A tyrosine on an exposed strand was the most distinctive residue of this site on the target, a TIGR00730 family protein from Enterococcus. The starting design, a 63-residue minibinder, met it with both a strand and a helix. Nothing was measured in a lab: every structure and every effect described here was computed.

Target sequence: MRVTVCCCTRLENEEKLAKTARAIGNALAKNHIELVYCGPLAGLMREIVKGVFEKEGAVIGIYPSGSFAEELPPIVTGSSTYTEFYTDTREEQTQQLLEMSDAYLVLPGGFGTLEELSAVCSFTTLGPLSGKPIGVLMTEGLNDGLKPLLKMFEASSFAWAELSETLFFLSDVESLIQRLAAMGSGKECLAG

Starting binder sequence: QPHYIRHFKSPKAVIAFARRFGLDLDDVPDEDLAELMREAEHMSARELVDRMRELLRAHRRRR

Predicted complex (target, then binder):
Amino acid sequence: MRVTVCCCTRLENEEKLAKTARAIGNALAKNHIELVYCGPLAGLMREIVKGVFEKEGAVIGIYPSGSFAEELPPIVTGSSTYTEFYTDTREEQTQQLLEMSDAYLVLPGGFGTLEELSAVCSFTTLGPLSGKPIGVLMTEGLNDGLKPLLKMFEASSFAWAELSETLFFLSDVESLIQRLAAMGSGKECLAG
Amino acid sequence: QPHYIRHFKSPKAVIAFARRFGLDLDDVPDEDLAELMREAEHMSARELVDRMRELLRAHRRRR
Repeated sequence: MRVTVCCCTRLENEEKLAKTARAIGNALAKNHIELVYCGPLAGLMREIVKGVFEKEGAVIGIYPSGSFAEELPPIVTGSSTYTEFYTDTREEQTQQLLEMSDAYLVLPGGFGTLEELSAVCSFTTLGPLSGKPIGVLMTEGLNDGLKPLLKMFEASSFAWAELSETLFFLSDVESLIQRLAAMGSGKECLAG
Repeated sequence: QPHYIRHFKSPKAVIAFARRFGLDLDDVPDEDLAELMREAEHMSARELVDRMRELLRAHRRRR
């Protein structure tokens, strides 16, 4: 099972979230979930990847050609797996990211996170990727604005009814990851 | 044991990767780039950079 992680690459409170990022990586690996991300390998994403490797998990990075960050990947230890895909364009990067993933995890961030969440929500309502779960980690003060905004869209009866079944918010990392694993594998029959 | 896997979509992608290490593959024939891309699949970054340097040396001698 593969989960795409969407998070901000520019964080002023990176240390505050670093422990949470490590815990996310640990939980992904413990649940046998392959982490998919698009670069750069910086900020919260770097901490998540370290967390995955700490538990001998698997990471897939998708890098477009061009001006992306040039850091070498972290040293992979134990039985960990690190896979890199190099695409020709950002559009190909986005398409491959969405096609490879069974579920999406949205983490605290700024406008970049909002941009990624919007893209994922639109993609999962309009195409063959419909029905893939989207989990949002609710942290104190960082994602508090997103939930009311999305609730307003739902309440306004836009054609987003499909999202109400697949988009969810949790504040507990382990519960969030376990719910993504159950929903994304198709083993959970819709909360029923 | 660590496991590295590396896939390039096309020669354009491997050329861009090489530029990150100061290597210019713009004039390398597509056939040689395709072979490099196949060889790269299980290489470390260091091994791949060394292989690209070898390819550039071989290409320059043929010119």

That tyrosine was the target's Tyr86. The binder's N-terminal strand ran alongside it, making backbone hydrogen bonds to target Tyr82, Glu84 and Tyr86. Binder Arg6, Phe8, Ala13 and Phe17 gathered around Tyr86, and Arg6 also formed a salt bridge with target Glu84. Every replacement below was made in the binder, on the running best at the time.

Bearing A13Y and A16T, the first variant was predicted to bind the target less strongly. Both alanines sat in the binder's first helix, Ala13 against target Tyr86 and Ala16 against target Ser65. The variant had no reliable docked position. Larger side chains may have held the helix away from the target, though either could have been responsible.

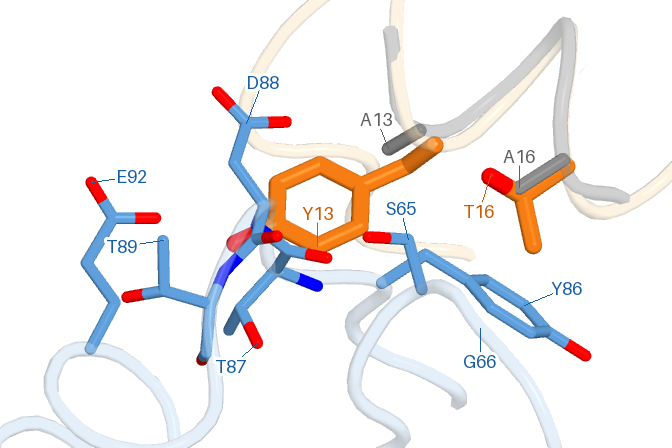
A13Y and A16T overlaid on the earlier pose near target Ser65 and Tyr86, with old side chains gray, new ones orange and target residues blue. These views use one predicted model apiece and draw its polar contacts as dashes; the text follows the consensus of the predictions, so the two can differ.

When Q1F, I5V and R6I were introduced, the prediction was looser binding, with no dependable pose. At the binder's tip, Gln1 had only grazed target Gly78, while Ile5 in the strand had rested on target Thr83. Isoleucine could not reproduce Arg6's salt bridge to target Glu84, which made that replacement a plausible suspect.

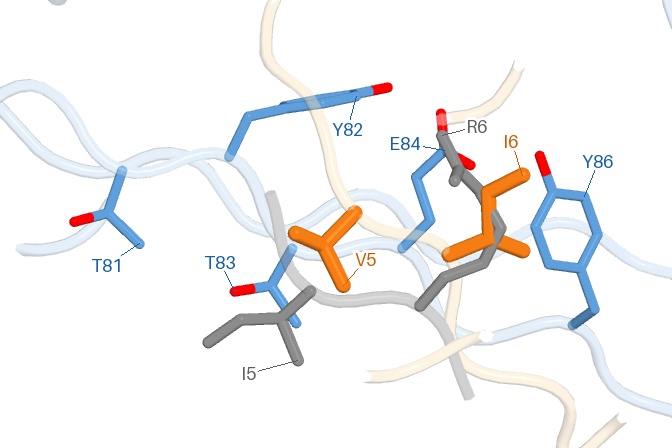
I5V and R6I superimposed on the earlier pose beside target Thr83, Glu84 and Tyr86.

Grafting H7I and F17Y onto the running best improved its predicted grip, and both were carried forward. Binder Ile7 kept the backbone bonds to target Glu84 and Tyr86 and lay across Thr83 as well as Phe85, the residue histidine had touched. A branched, nonpolar side chain suits both a strand and such a surface. In the helix, Tyr17 stayed on target Tyr86 and also reached Phe68. Either could have driven the gain, which came despite losses elsewhere, including binder Tyr4's hydrogen bond to the backbone of target Val76.

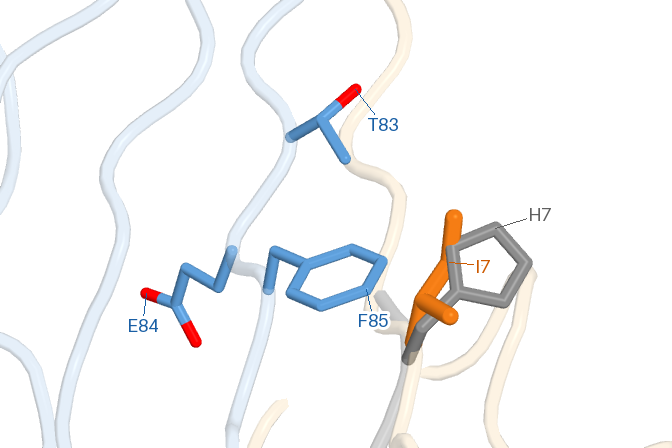
H7I next to target Thr83, Glu84 and Phe85.

With Y4L and R6P in its strand, the binder was expected to bind far less strongly, and its placement became uncertain. Tyr4 had leaned on target Val76 and Tyr82, and Arg6 on Glu84 and Tyr86. Proline removed the charge and tends to distort strands, so it may have disturbed the backbone pairing too.

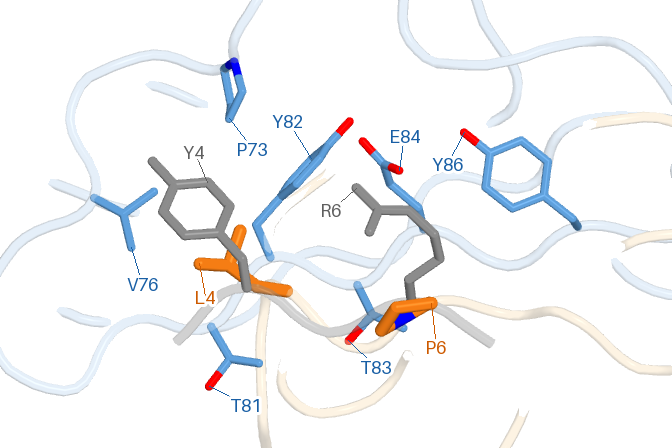
Y4L and R6P placed on the earlier pose near target Val76, Tyr82, Glu84 and Tyr86.

Introducing H3F and Y4W gave much looser predicted binding and no trustworthy pose. Binder His3, just before the strand, had made backbone bonds to target Ser80 and Tyr82 and touched Thr81. Phenylalanine could in principle keep those bonds, and tryptophan might have been too bulky for Tyr4's place by target Val76, but the effects could not be separated.

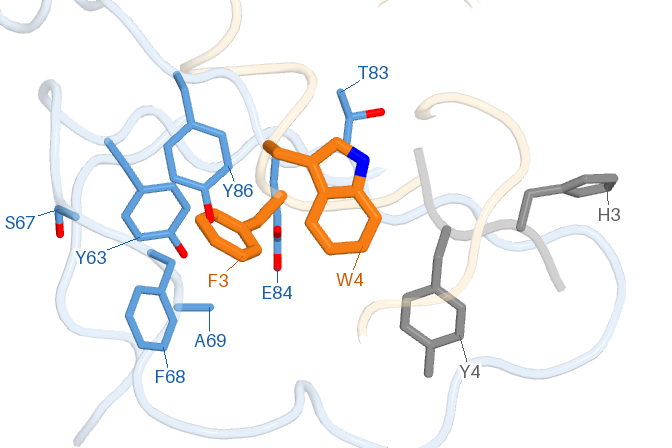
H3F and Y4W overlaid on the earlier pose, with target Phe68, Thr83, Glu84 and Tyr86 drawn.

Grafting on F8H and K12R greatly loosened the modelled grip, leaving no convincing complex. Binder Phe8 had rested against target Tyr86, and a smaller, more polar histidine probably covered that ring less well. Lys12, in the first helix, had touched target Asp88. Arginine preserved its charge, so its part was harder to explain.

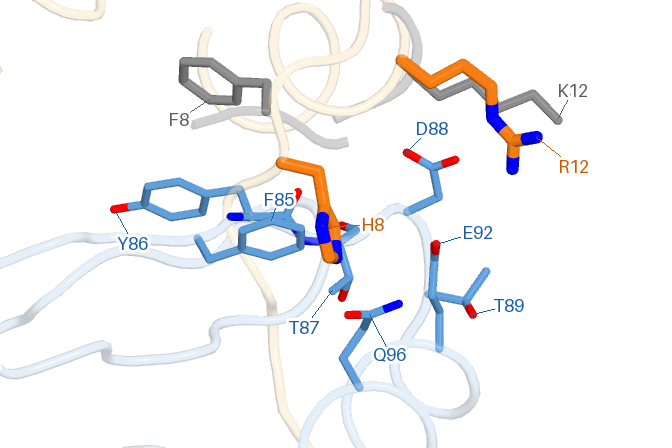
F8H and K12R set on the earlier pose near target Tyr86 and Asp88.

Carrying K9Y and Y17S, the binder was predicted to bind less strongly and could not be placed with confidence. Lys9, in the loop after the strand, had contacted target Phe85 and Glu92 and bonded to the backbone of Tyr86. Tyrosine gave up a positive charge near that glutamate, while serine at position 17 was presumably too short to span target Phe68 and Tyr86.

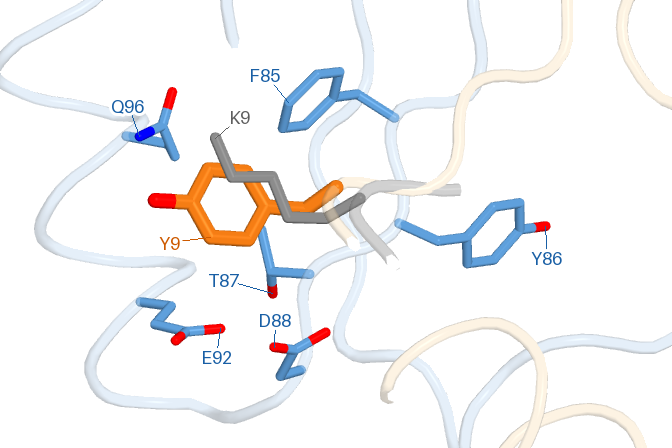
K9Y beside target Phe85, Asp88 and Glu92.

When I5T and A45R went in, the computed result was tighter binding, and this became the running best. Binder Thr5 kept the backbone bonds to target Tyr82 and Glu84 and the contact with Thr83, but dropped one with Thr81. Threonine is branched like isoleucine and may suit these polar neighbors better. In the third helix, where alanine had made no lasting contact, Arg45 brushed target Glu70 and Glu71, perhaps adding charge attraction. Binder Lys9 regained target Asp88, while the first three binder residues lost contacts, suggesting that those mattered little.

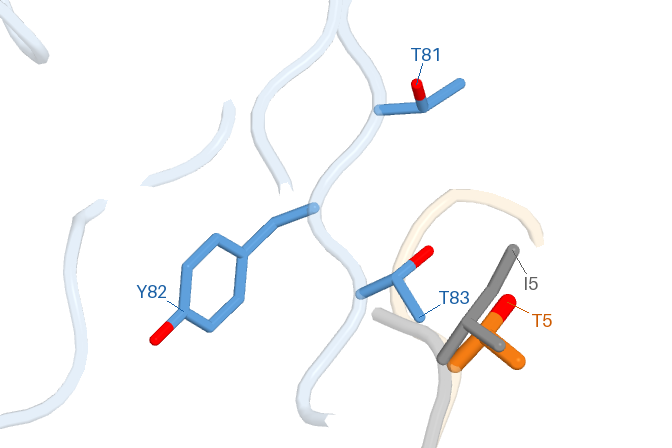
I5T alongside target Thr81, Tyr82 and Thr83.

Adding I7A and F8Y to the running best sharply weakened its predicted grip, and no reliable pose emerged. Alanine could hardly fill the space binder Ile7 had occupied over target Thr83 and Phe85, and it favors strands less. That seemed the likelier cause, although the new hydroxyl at position 8, beside target Tyr86, could have contributed.

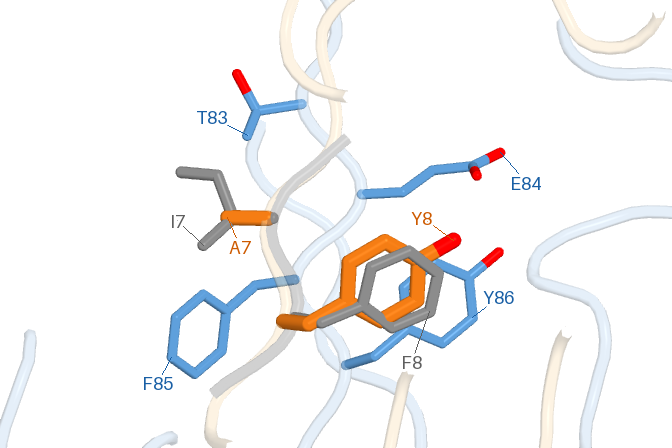
I7A and F8Y against target Thr83, Phe85 and Tyr86.

Bearing T5S and K12R, the binder was computed to bind far less strongly, without a settled position. Serine lacked the methyl group of binder Thr5, which may have helped it sit on target Thr83 and hold a strand shape. Lys12 had only skimmed target Asp88, but this was another large drop involving arginine there.

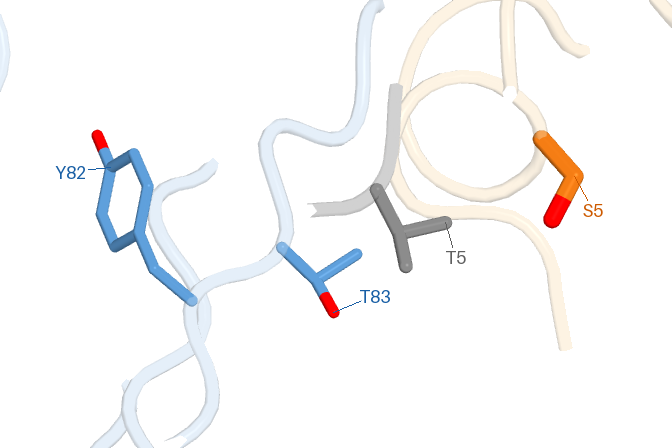
T5S superimposed on the earlier pose by target Tyr82 and Thr83.

With F8Y, K12T and R20N introduced, the prediction was looser binding. Binder Tyr8 still lay on target Tyr86, Thr12 touched Asp88, and Asn20 in the first helix met Ala69 where arginine had met Phe68. The contacts offered no clear explanation, though losing positive charge near an acidic surface may have hurt. Since this variant still docked, tyrosine at position 8 did not by itself prevent a pose.

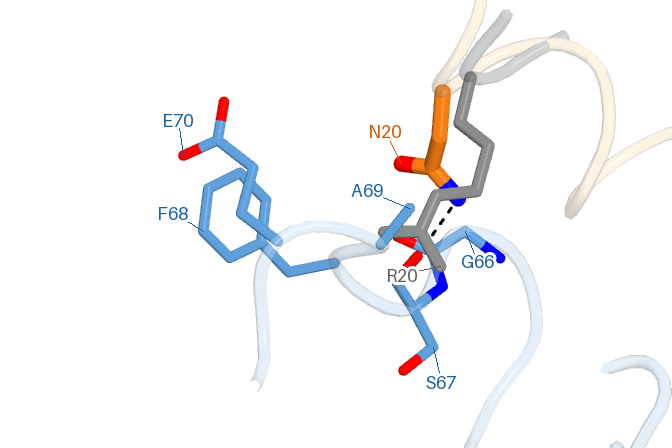
R20N near target Phe68, Ala69 and Glu70.

Grafting R6A and K9R onto the running best loosened its expected grip greatly. Binder Ala6 hardly reached target Glu84, losing both the salt bridge and the contact with Tyr86. Arg9 left target Phe85 but touched Thr87 and formed a salt bridge with Glu92, while binder Arg45 picked up Glu84 and Pro73. The new charge pairs apparently could not make up for what was lost, suggesting that Arg6's particular placement mattered.

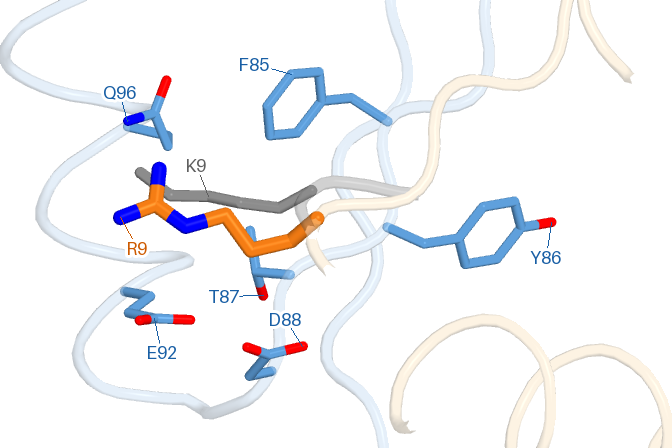
K9R among target Phe85, Thr87, Asp88 and Glu92.

With F8G, A13Y and R20Y, the binder was predicted to bind much less strongly and had no credible pose. Glycine removed the ring that had met target Tyr86, and Tyr20 replaced the arginine lying on target Phe68. Binder Ala13 had lightly touched target Ser65, Tyr86, Thr87 and Asp88, so tyrosine may again have been too large for that enclosed spot.

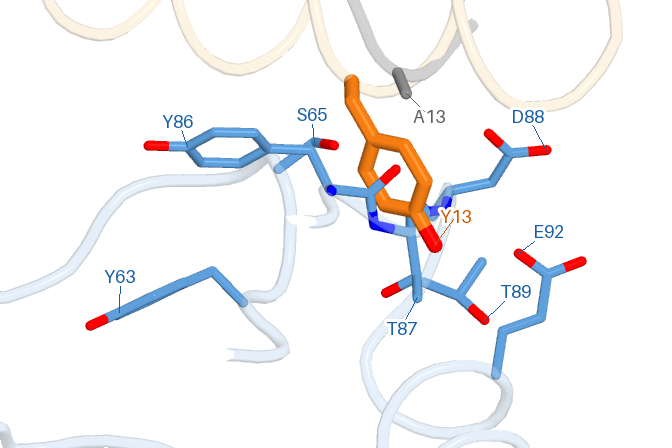
A13Y placed on the earlier pose amid target Ser65, Tyr86, Thr87 and Asp88.

Introducing H3F and K12R led to far looser modelled binding. Yet binder Phe3 kept the backbone bond to target Tyr82, and Arg12 grazed Asp88 just as lysine had, so the contacts did not explain the drop. Both replacements had appeared in earlier weakened variants, but neither had been tested alone.

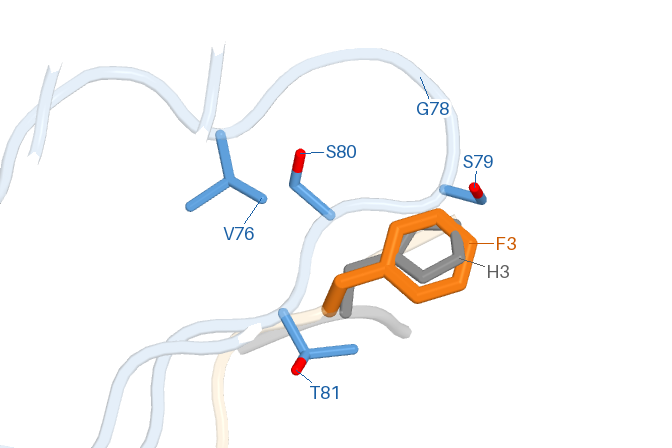
H3F near target Val76, Ser80 and Thr81.

Grafting on Y4I, R6E and R45Q severely weakened the predicted grip and left the pose unresolved. Binder Tyr4 had by then been touching target Tyr82 and hydrogen bonding to Glu84, a bond isoleucine's side chain could not make. Glu6 put a negative charge where arginine had paired with that same glutamate, probably causing repulsion. Gln45 also removed the charge near target Glu70 and Glu71.

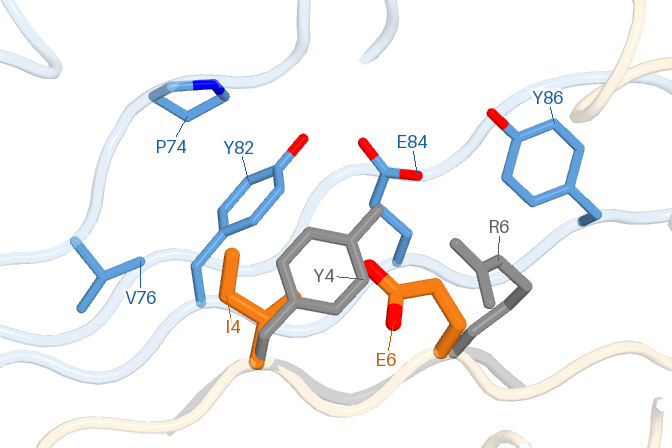
Y4I and R6E overlaid on the earlier pose beside target Tyr82, Glu84 and Tyr86.

Bearing K9Q, A16G and R46Q, the binder was predicted to bind more strongly, and all three were kept. Binder Gln9 retained lysine's contacts, added target Thr87, and hydrogen bonded to Glu92 and the backbone of Asp88. Its amide, able to both donate and accept hydrogen bonds, seemed well suited to this polar corner. Gly16 only brushed target Ser65 and Gly66, possibly letting the helix settle closer. Position 46, in the third helix, had no persistent contact before or after. The new bonds offered the clearest explanation, but K9Q was not isolated.

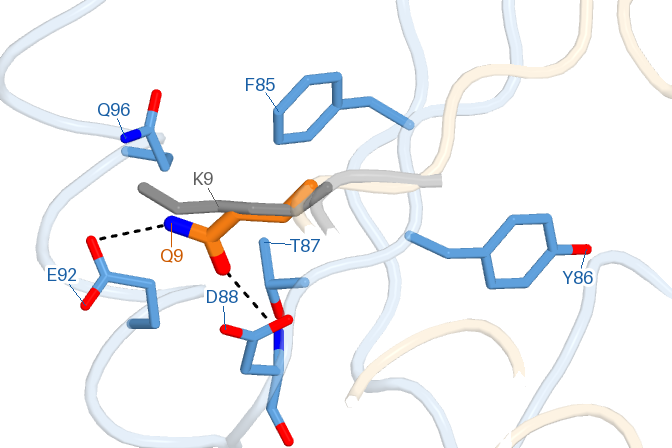
K9Q beside target Phe85, Thr87, Asp88 and Glu92.

That variant was the overall best, combining I5T, H7I, K9Q, A16G, F17Y, A45R and R46Q. It had a confidently modelled interface and was predicted to bind far better than the starting design.

Final binder sequence: QPHYTRIFQSPKAVIGYARRFGLDLDDVPDEDLAELMREAEHMSRQELVDRMRELLRAHRRRR

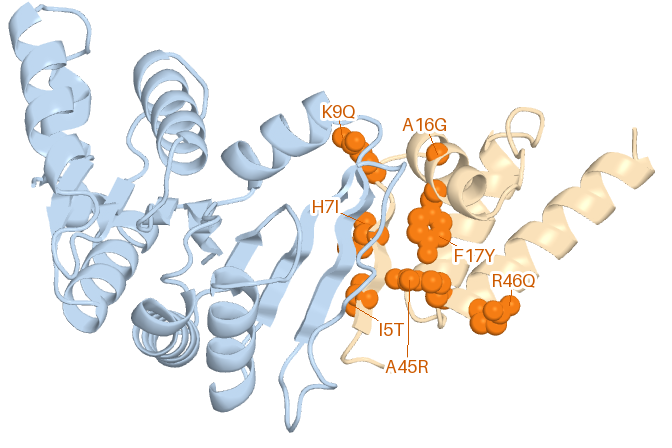
The final complex, with the target pale blue, the binder pale orange and side chains that differ from the start as orange spheres.

For this target, the predictions favored a binder strand paired with the backbone of target Tyr82, Glu84 and Tyr86. On one face, they favored branched side chains, Thr5 and Ile7, over target Thr83 and Phe85. On the other, they favored Tyr4 and Arg6 engaging target Glu84, with aromatic Phe8 and Tyr17 around Tyr86. Beyond the strand, binder Gln9 and Ser10 supplied hydrogen bonds in the region of target Asp88 and Glu92. Small residues at binder positions 13 and 16 appeared to suit the close approach of the helix, while Arg20 and Arg45 reached target Phe68 and the neighboring loop backbone.

The predictions disfavored variants that replaced binder Tyr4, Arg6 or Phe8, cut positions 5, 7 or 17 down to serine or alanine, or put tyrosine at 13. Phenylalanine at 3 and arginine at 12 also appeared only in weakened variants, for unclear reasons. Because replacements always came in groups, each of these preferences remained an inference.